Q: The target is tripeptide aminopeptidase from Campylobacter sp.

Target sequence: MDIVERFLRYTKINTTTNREAGAAGVMPSNPTEHDLAKLIESELKELGLQNIKRRENAITTAVLPSNSAKKLPSVAFFAHLDTSAEQKNDTKAQIVRYEGGDVTLNKELGIVLKLSEFPELANYVGDDLIVTDGTSLLGADDKAAIAAIVNAAQFFIQNPQIKHGDVTFGFLPDSLLITSETTSSSLTAPAC

Starting binder: RNIYFEVYAVFYEKGGKKYLLLELIKYTDGKPTTYTYEFDYDDDDDDDDVARVIASAVPSASQ

Predicted starting complex, target first:
Amino acid sequence: MDIVERFLRYTKINTTTNREAGAAGVMPSNPTEHDLAKLIESELKELGLQNIKRRENAITTAVLPSNSAKKLPSVAFFAHLDTSAEQKNDTKAQIVRYEGGDVTLNKELGIVLKLSEFPELANYVGDDLIVTDGTSLLGADDKAAIAAIVNAAQFFIQNPQIKHGDVTFGFLPDSLLITSETTSSSLTAPAC
Amino acid sequence: RNIYFEVYAVFYEKGGKKYLLLELIKYTDGKPTTYTYEFDYDDDDDDDDVARVIASAVPSASQ
């Protein structure tokens, strides 16, 4: 299965963070995050991974065991299951012709891509942008990243000549986004 | 030791072509370093290119 097919399957499950429930200590804040975690688990099982743990709080990990006789460092790749509460529950892509300056993505909610906040937009003047739910290009919907790391698991399994230590794939509910403006003392996975 | 990445990605279209922007945030001693990659993505492309980049971030034994 290719990365786009995986992505499109994941986008059909609305996993918008419930900020009120999350503030009350409920994890996952949205019960549909379990539905996405179950879909990911089924895809990893289809690839032949057996070291999959899907927890009551929806934290899901899969371990691709070392295939090397030599000890190699362990690596972990994390993506988040939830979509930011600052977005609509609608994950529909929008096509926007970028002419420079700020981009209004959702006039009803007042969602705007500001050039001052996203200076890389200047590289796309005269182009069409595809964005989700009116957020940034690297927005709160991390489902493309989930698809990328599931496809990486597939690639390792299909290429056993590539020797590695333990590789962990993690899928986290209600992750907080840690931007470049966030203090360096935070070690939690960012939410978008 | 243990190496830890946070992964972000977005599909987008530019000039009628489809792209994937991939961001790997590597944590070393709690300090993040960001690596960004852009992939041309269409029906005829080898869809392993993204997986190869992610795999290259994993330390490998010499062959």

All structures and binding effects here are computational predictions, not experimental measurements.

In the first trial, would binder mutations E38A and V50T hurt predicted binding? E38 has no steady contact, and V50 grazes target I3 and A148.

A: Yes, they're predicted to hurt badly, leaving no reliable pose. Threonine's hydroxyl may suit that nonpolar spot poorly, but E38A could also be responsible.

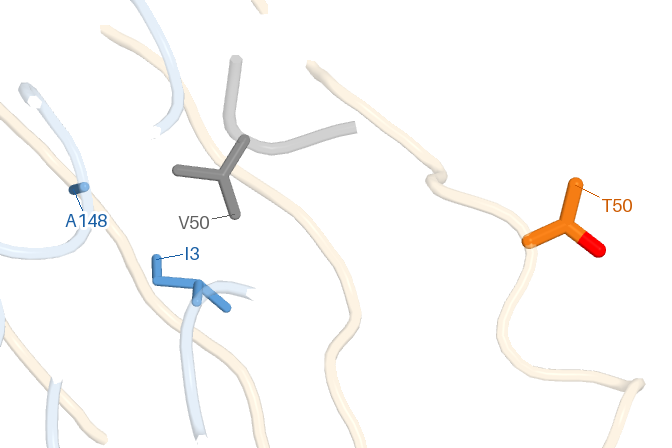
V50T overlaid near target I3 and A148, with the old side chain gray, the new orange and target residues blue. Throughout, dashed lines are the polar contacts of just the one model drawn; some don't hold up in repeat predictions, and the text doesn't count them.

Q: Keep or cut K14N with L22Y? Binder K14 has no steady contact, and L22 brushes target A148.

A: Cut; predicted binding worsens sharply, with no dependable pose. Such sparse contacts don't explain why.

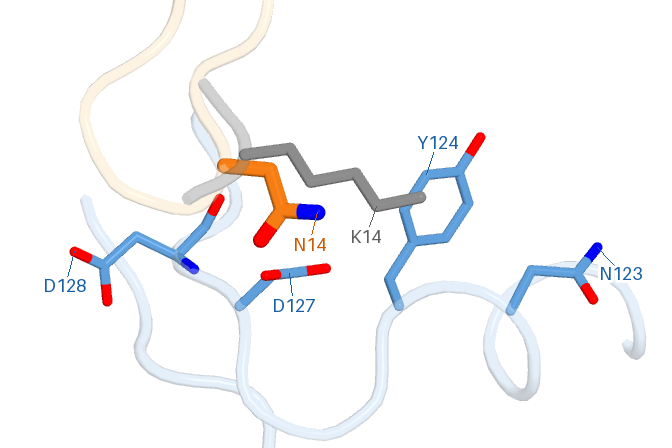
K14N overlaid near target N123, Y124, D127 and D128.

Q: Binder E23 rests on target L138, and A51 on target F155. Do E23L and A51I strengthen, weaken or preserve modelled binding?

A: They weaken it greatly, by this estimate, and placement becomes uncertain. Branched isoleucine may fit poorly there in the helix, though neither mutation is tested alone.

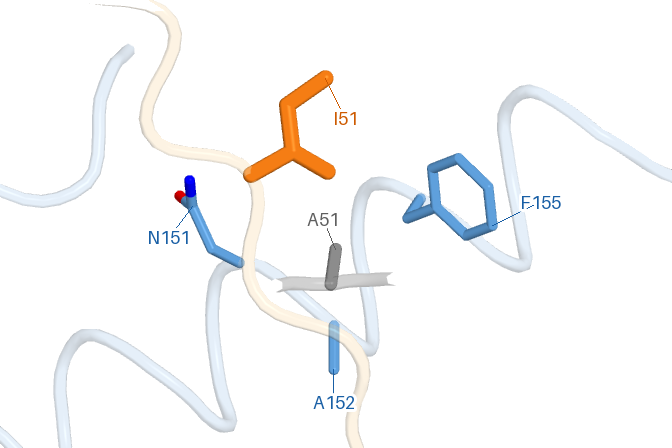
A51I overlaid near target N151, A152 and F155.

Q: Would F5M with E13Y be expected to raise or lower binding? Binder F5 lies against target V75 and F77, its backbone hydrogen-bonding to A76 and F78. E13 has no steady contact.

A: Neither, most likely. In a shifted pose, M5 loses V75 but retains F77 and the backbone bonds, which may be what matters. Y13 finds no partner.

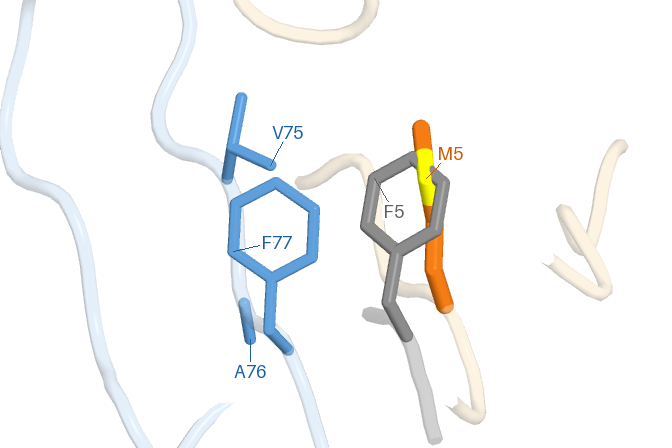
F5M beside target V75, A76 and F77.

Q: Does computed binding rise after I54F and S62Y? Binder I54 sits against target F77, A148 and A152, while S62 lacks steady contact.

A: Yes, it's predicted to rise, and this becomes the parent sequence. The pose shifts, F54 additionally reaches target I149, and Y62 meets target I162. The larger rings plausibly cover more hydrophobic surface, though their contributions can't be separated.

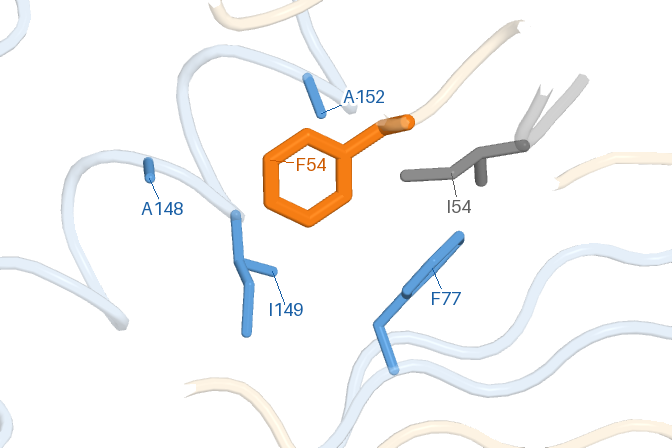
I54F among target F77, A148, I149 and A152.

Q: Would you expect Y35W and S60N to help? Binder Y35 has no steady contact, and S60 now touches target L72.

A: No, predicted engagement seems unaffected. W35 stays unengaged and N60 only skims target L72 and K163, so both look peripheral.

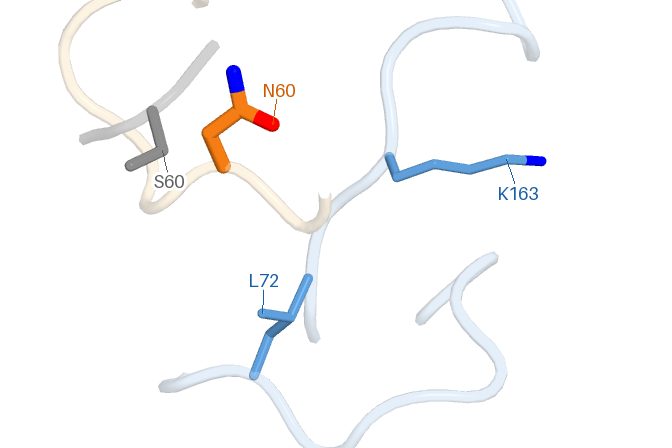
S60N near target L72 and K163.

Q: Would F5Y with R52I hurt? Binder F5 still pairs with the target strand, touching V75 and F77, and R52 leans on target F155.

A: Yes, severely in the prediction, which yields no trustworthy pose. Burying tyrosine's hydroxyl could be costly, as could losing arginine's charge on this acidic binder.

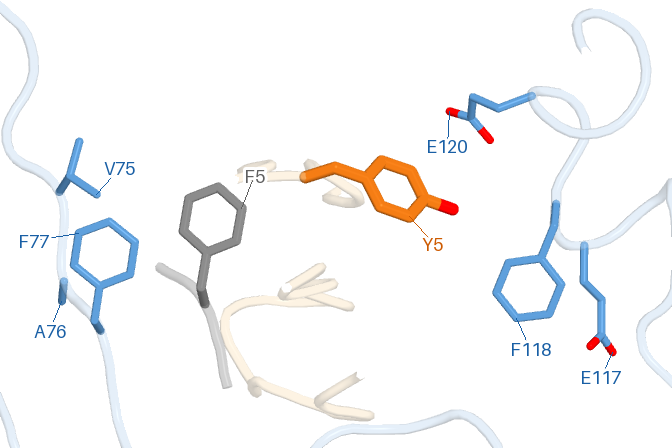
F5Y overlaid near target V75, A76, F77, E117, F118 and E120.

Q: What's your call on P32T with R52F? Binder P32 grazes target S185 and S186, and R52 lies on target F155.

A: Cut; modelled binding is far worse, without a convincing pose. Both hydrophobic replacements of R52 accompany large losses, suggesting arginine matters, although each comes with another mutation.

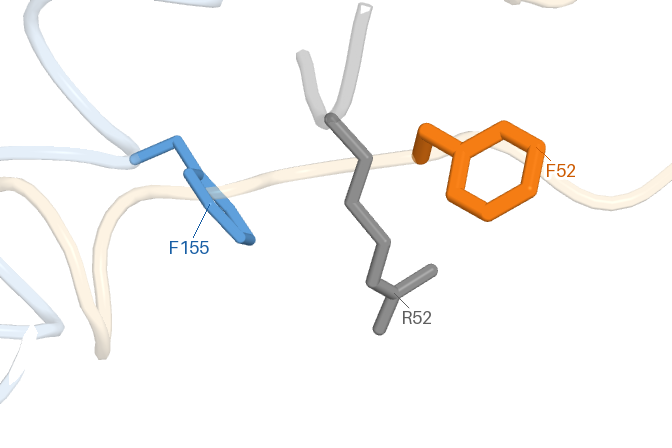
R52F overlaid beside target F155.

Q: What's your estimate for E6K and A9T? Binder E6 touches target L187, and A9 nestles against target A144 and A145.

A: They are predicted to weaken binding greatly. K6 touches target L177 and hydrogen-bonds to its backbone, while T9 keeps alanine's neighbors. Crowding at position 9 or the charge reversal could be responsible; the contacts don't settle it.

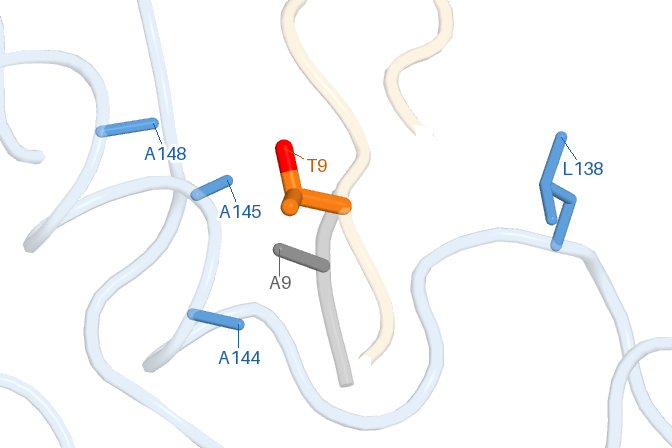
A9T near target L138, A144, A145 and A148.

Q: Would Y4A with Y27T be predicted to raise or lower binding? Binder Y4 covers target A76 and F78. Y27 touches target L187 and hydrogen-bonds to its backbone.

A: Neither; it would likely stay about level. Binder A4 retains only F78 and T27 loses steady contact, so both rings appear dispensable.

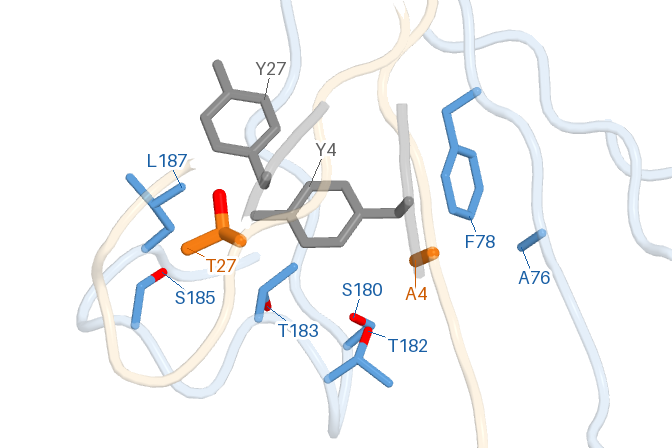
Y4A and Y27T with target A76, F78, S180, T182, T183, S185 and L187.

Q: Does modelled binding rise after T33V and A61E? Binder T33 has no steady contact, and A61 forms a backbone hydrogen bond with target K163.

A: No, it's predicted to stay flat. V33 remains unengaged. E61 trades that bond for others to target S68 and K70, while still touching K163. Such polar contacts may gain little over bonding to water.

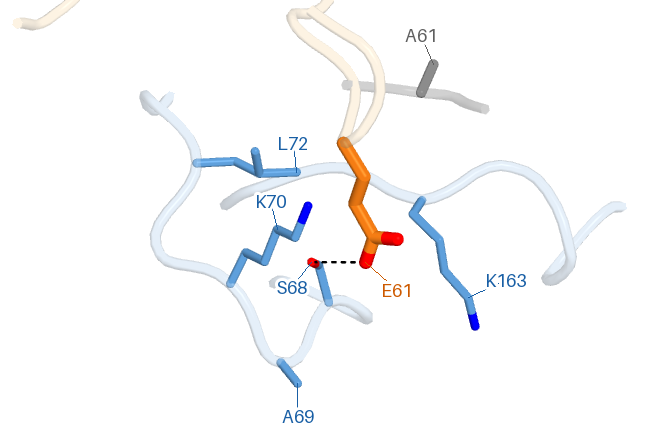
A61E overlaid near target S68, A69, K70, L72 and K163.

Q: Would A51F with A61Y help? Binder A51 touches target F155, and A61 has that backbone bond to K163.

A: No, modelled engagement is about the same. F51 adds target A152. Y61 keeps its bond, gains one to target S68, and touches K70 and L72. But binder D48 and R52 lose F155, perhaps offsetting the gains.

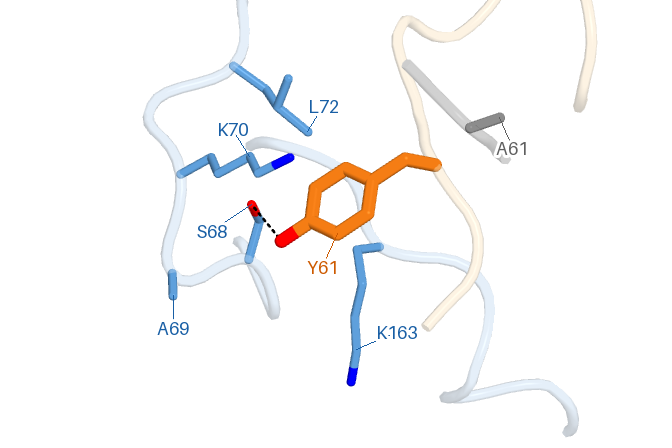
A61Y overlaid near target S68, A69, K70, L72 and K163.

Q: Would F5G and V58H hurt? Binder F5 touches target V75 and F77, and V58 touches those plus F156 and H164.

A: Yes, they're predicted to hurt greatly, and no clear pose emerges. Glycine removes packing and can loosen a strand, while histidine brings polarity to the same hydrophobic patch. Either might be enough.

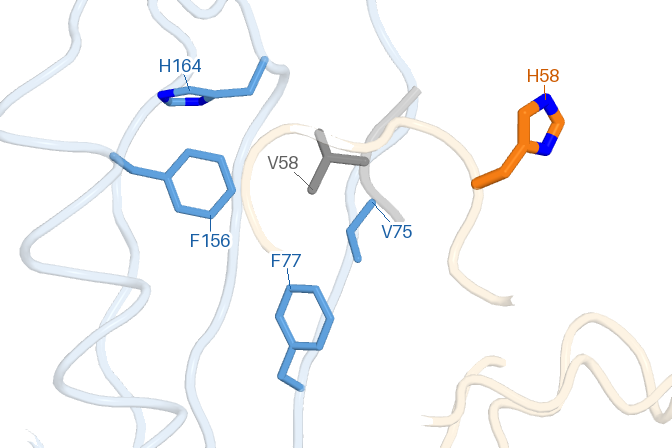
V58H overlaid among target V75, F77, F156 and H164.

Q: Keep or cut V50I with A57V? Binder V50 contacts target I3, and A57 contacts target F77.

A: Indifferent; predicted binding is flat, so the parent sequence stays. The pose shifts, but both keep their partners, suggesting room for slightly larger nonpolar groups.

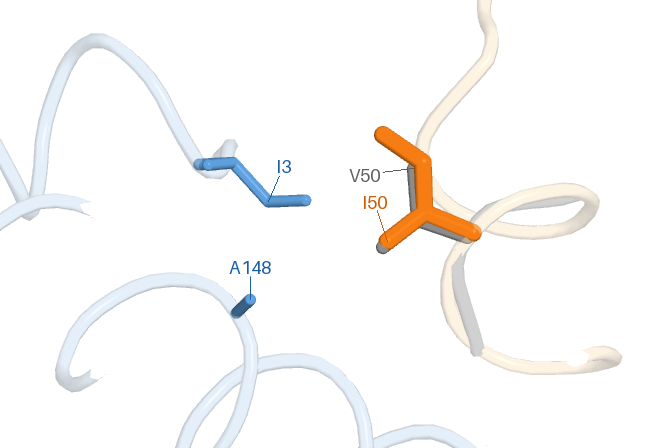
V50I overlaid near target I3 and A148.

Q: How would you estimate Y41M with P59A? Binder Y41 rests on target I3 and V4, and P59 on target P73 and V75.

A: They are expected to strengthen binding, and both are carried forward. M41 keeps only I3, and A59 has no steady contact. In the shifted pose, binder V58 trades target H164 for V167, and Y62 gains L72 and P73. Removing proline may let the helix settle better, though M41 could contribute too.

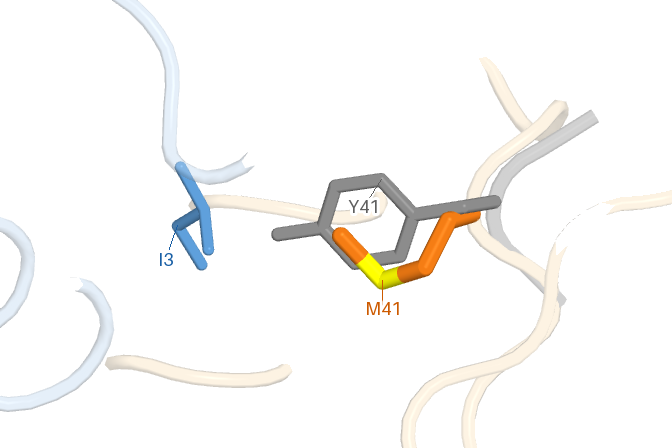
Y41M overlaid beside target I3.

Q: Would F54L with V58I be expected to raise or lower binding? Binder F54 contacts target F77, A148, I149 and A152, while V58 contacts V75, F77, F156 and V167.

A: Lower it, the prediction says. The pose shifts, L54 loses A148, and I58 keeps valine's partners. Leucine may fill the site less well than phenylalanine, although V58I isn't ruled out.

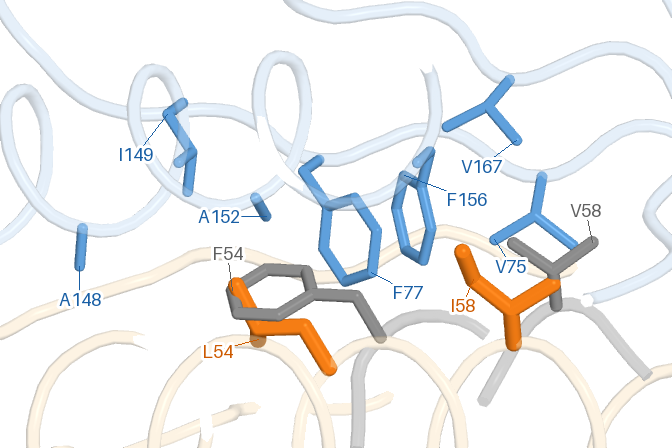
F54L and V58I among target V75, F77, A148, I149, A152, F156 and V167.

Q: Does computed binding rise after F5W and L21D? Binder F5 retains its packing and strand pairing, and L21 now has no steady contact.

A: No, it stays flat in the prediction. Despite a pose shift, W5 keeps target V75, F77 and the backbone bonds, and D21 stays unengaged. Position 5 seems to accept varied hydrophobic shapes.

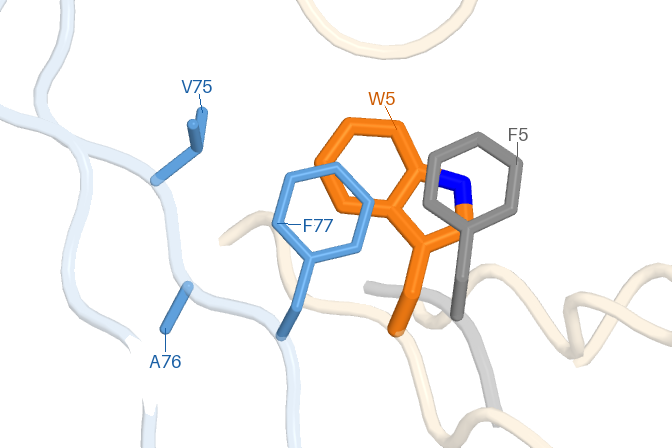
F5W beside target V75, A76 and F77.

Q: Would Y4F with A55L help? Binder Y4 touches target A76, F78 and I178, hydrogen-bonding to the last one's backbone. A55 touches target F156.

A: No, computed engagement hardly changes. F4 loses I178, and L55 adds target I162, while binder V58 loses F156 and V167. The extra bulk may simply redistribute packing.

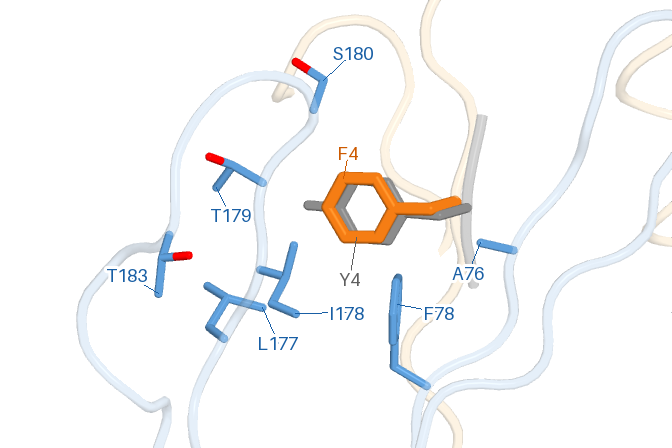
Y4F near target A76, F78, L177, I178, T179, S180 and T183.

Q: Which design comes out best?

A: The one carrying I54F, S62Y, Y41M and P59A. It is predicted to bind far better than the start, with a confidently modelled interface.

Final binder: RNIYFEVYAVFYEKGGKKYLLLELIKYTDGKPTTYTYEFDMDDDDDDDDVARVFASAVASAYQ

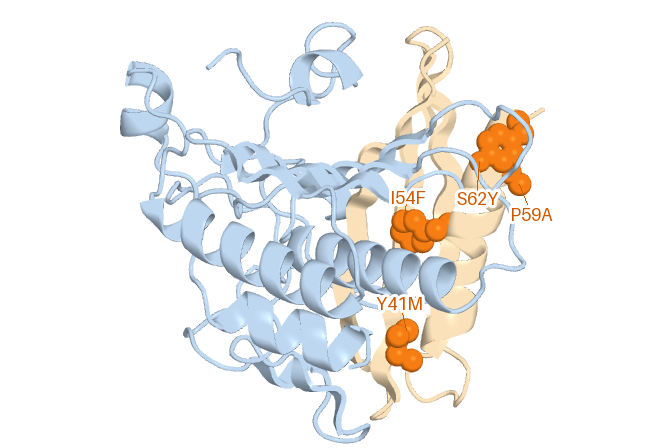
The final complex, with the target pale blue, the binder pale orange and side chains changed from the start as orange spheres.

Q: What does this target want from a binder?

A: The predictions favor a strand and a helix sharing one hydrophobic surface. Binder positions 3, 5 and 7 pair through their backbones with target A76 and F78. Position 5 takes phenylalanine, methionine or tryptophan, while V7, A9 and F11 supply nonpolar packing around target A144 and A145.

On the helix, they favor phenylalanine at 54 against target F77 and I149, valine at 58, a nonpolar residue at 50, and arginine at 52 beside target F155. Y62, A59 and M41 belong to the favored pairs, whereas positions 4, 27, 60 and 61 look permissive.

They suggest avoiding polar groups at 9, 50 and 58, glycine or tyrosine at 5, isoleucine at 51, hydrophobic replacements at 52, and a smaller residue at 54. Every trial pairs mutations, so these individual preferences remain inferences.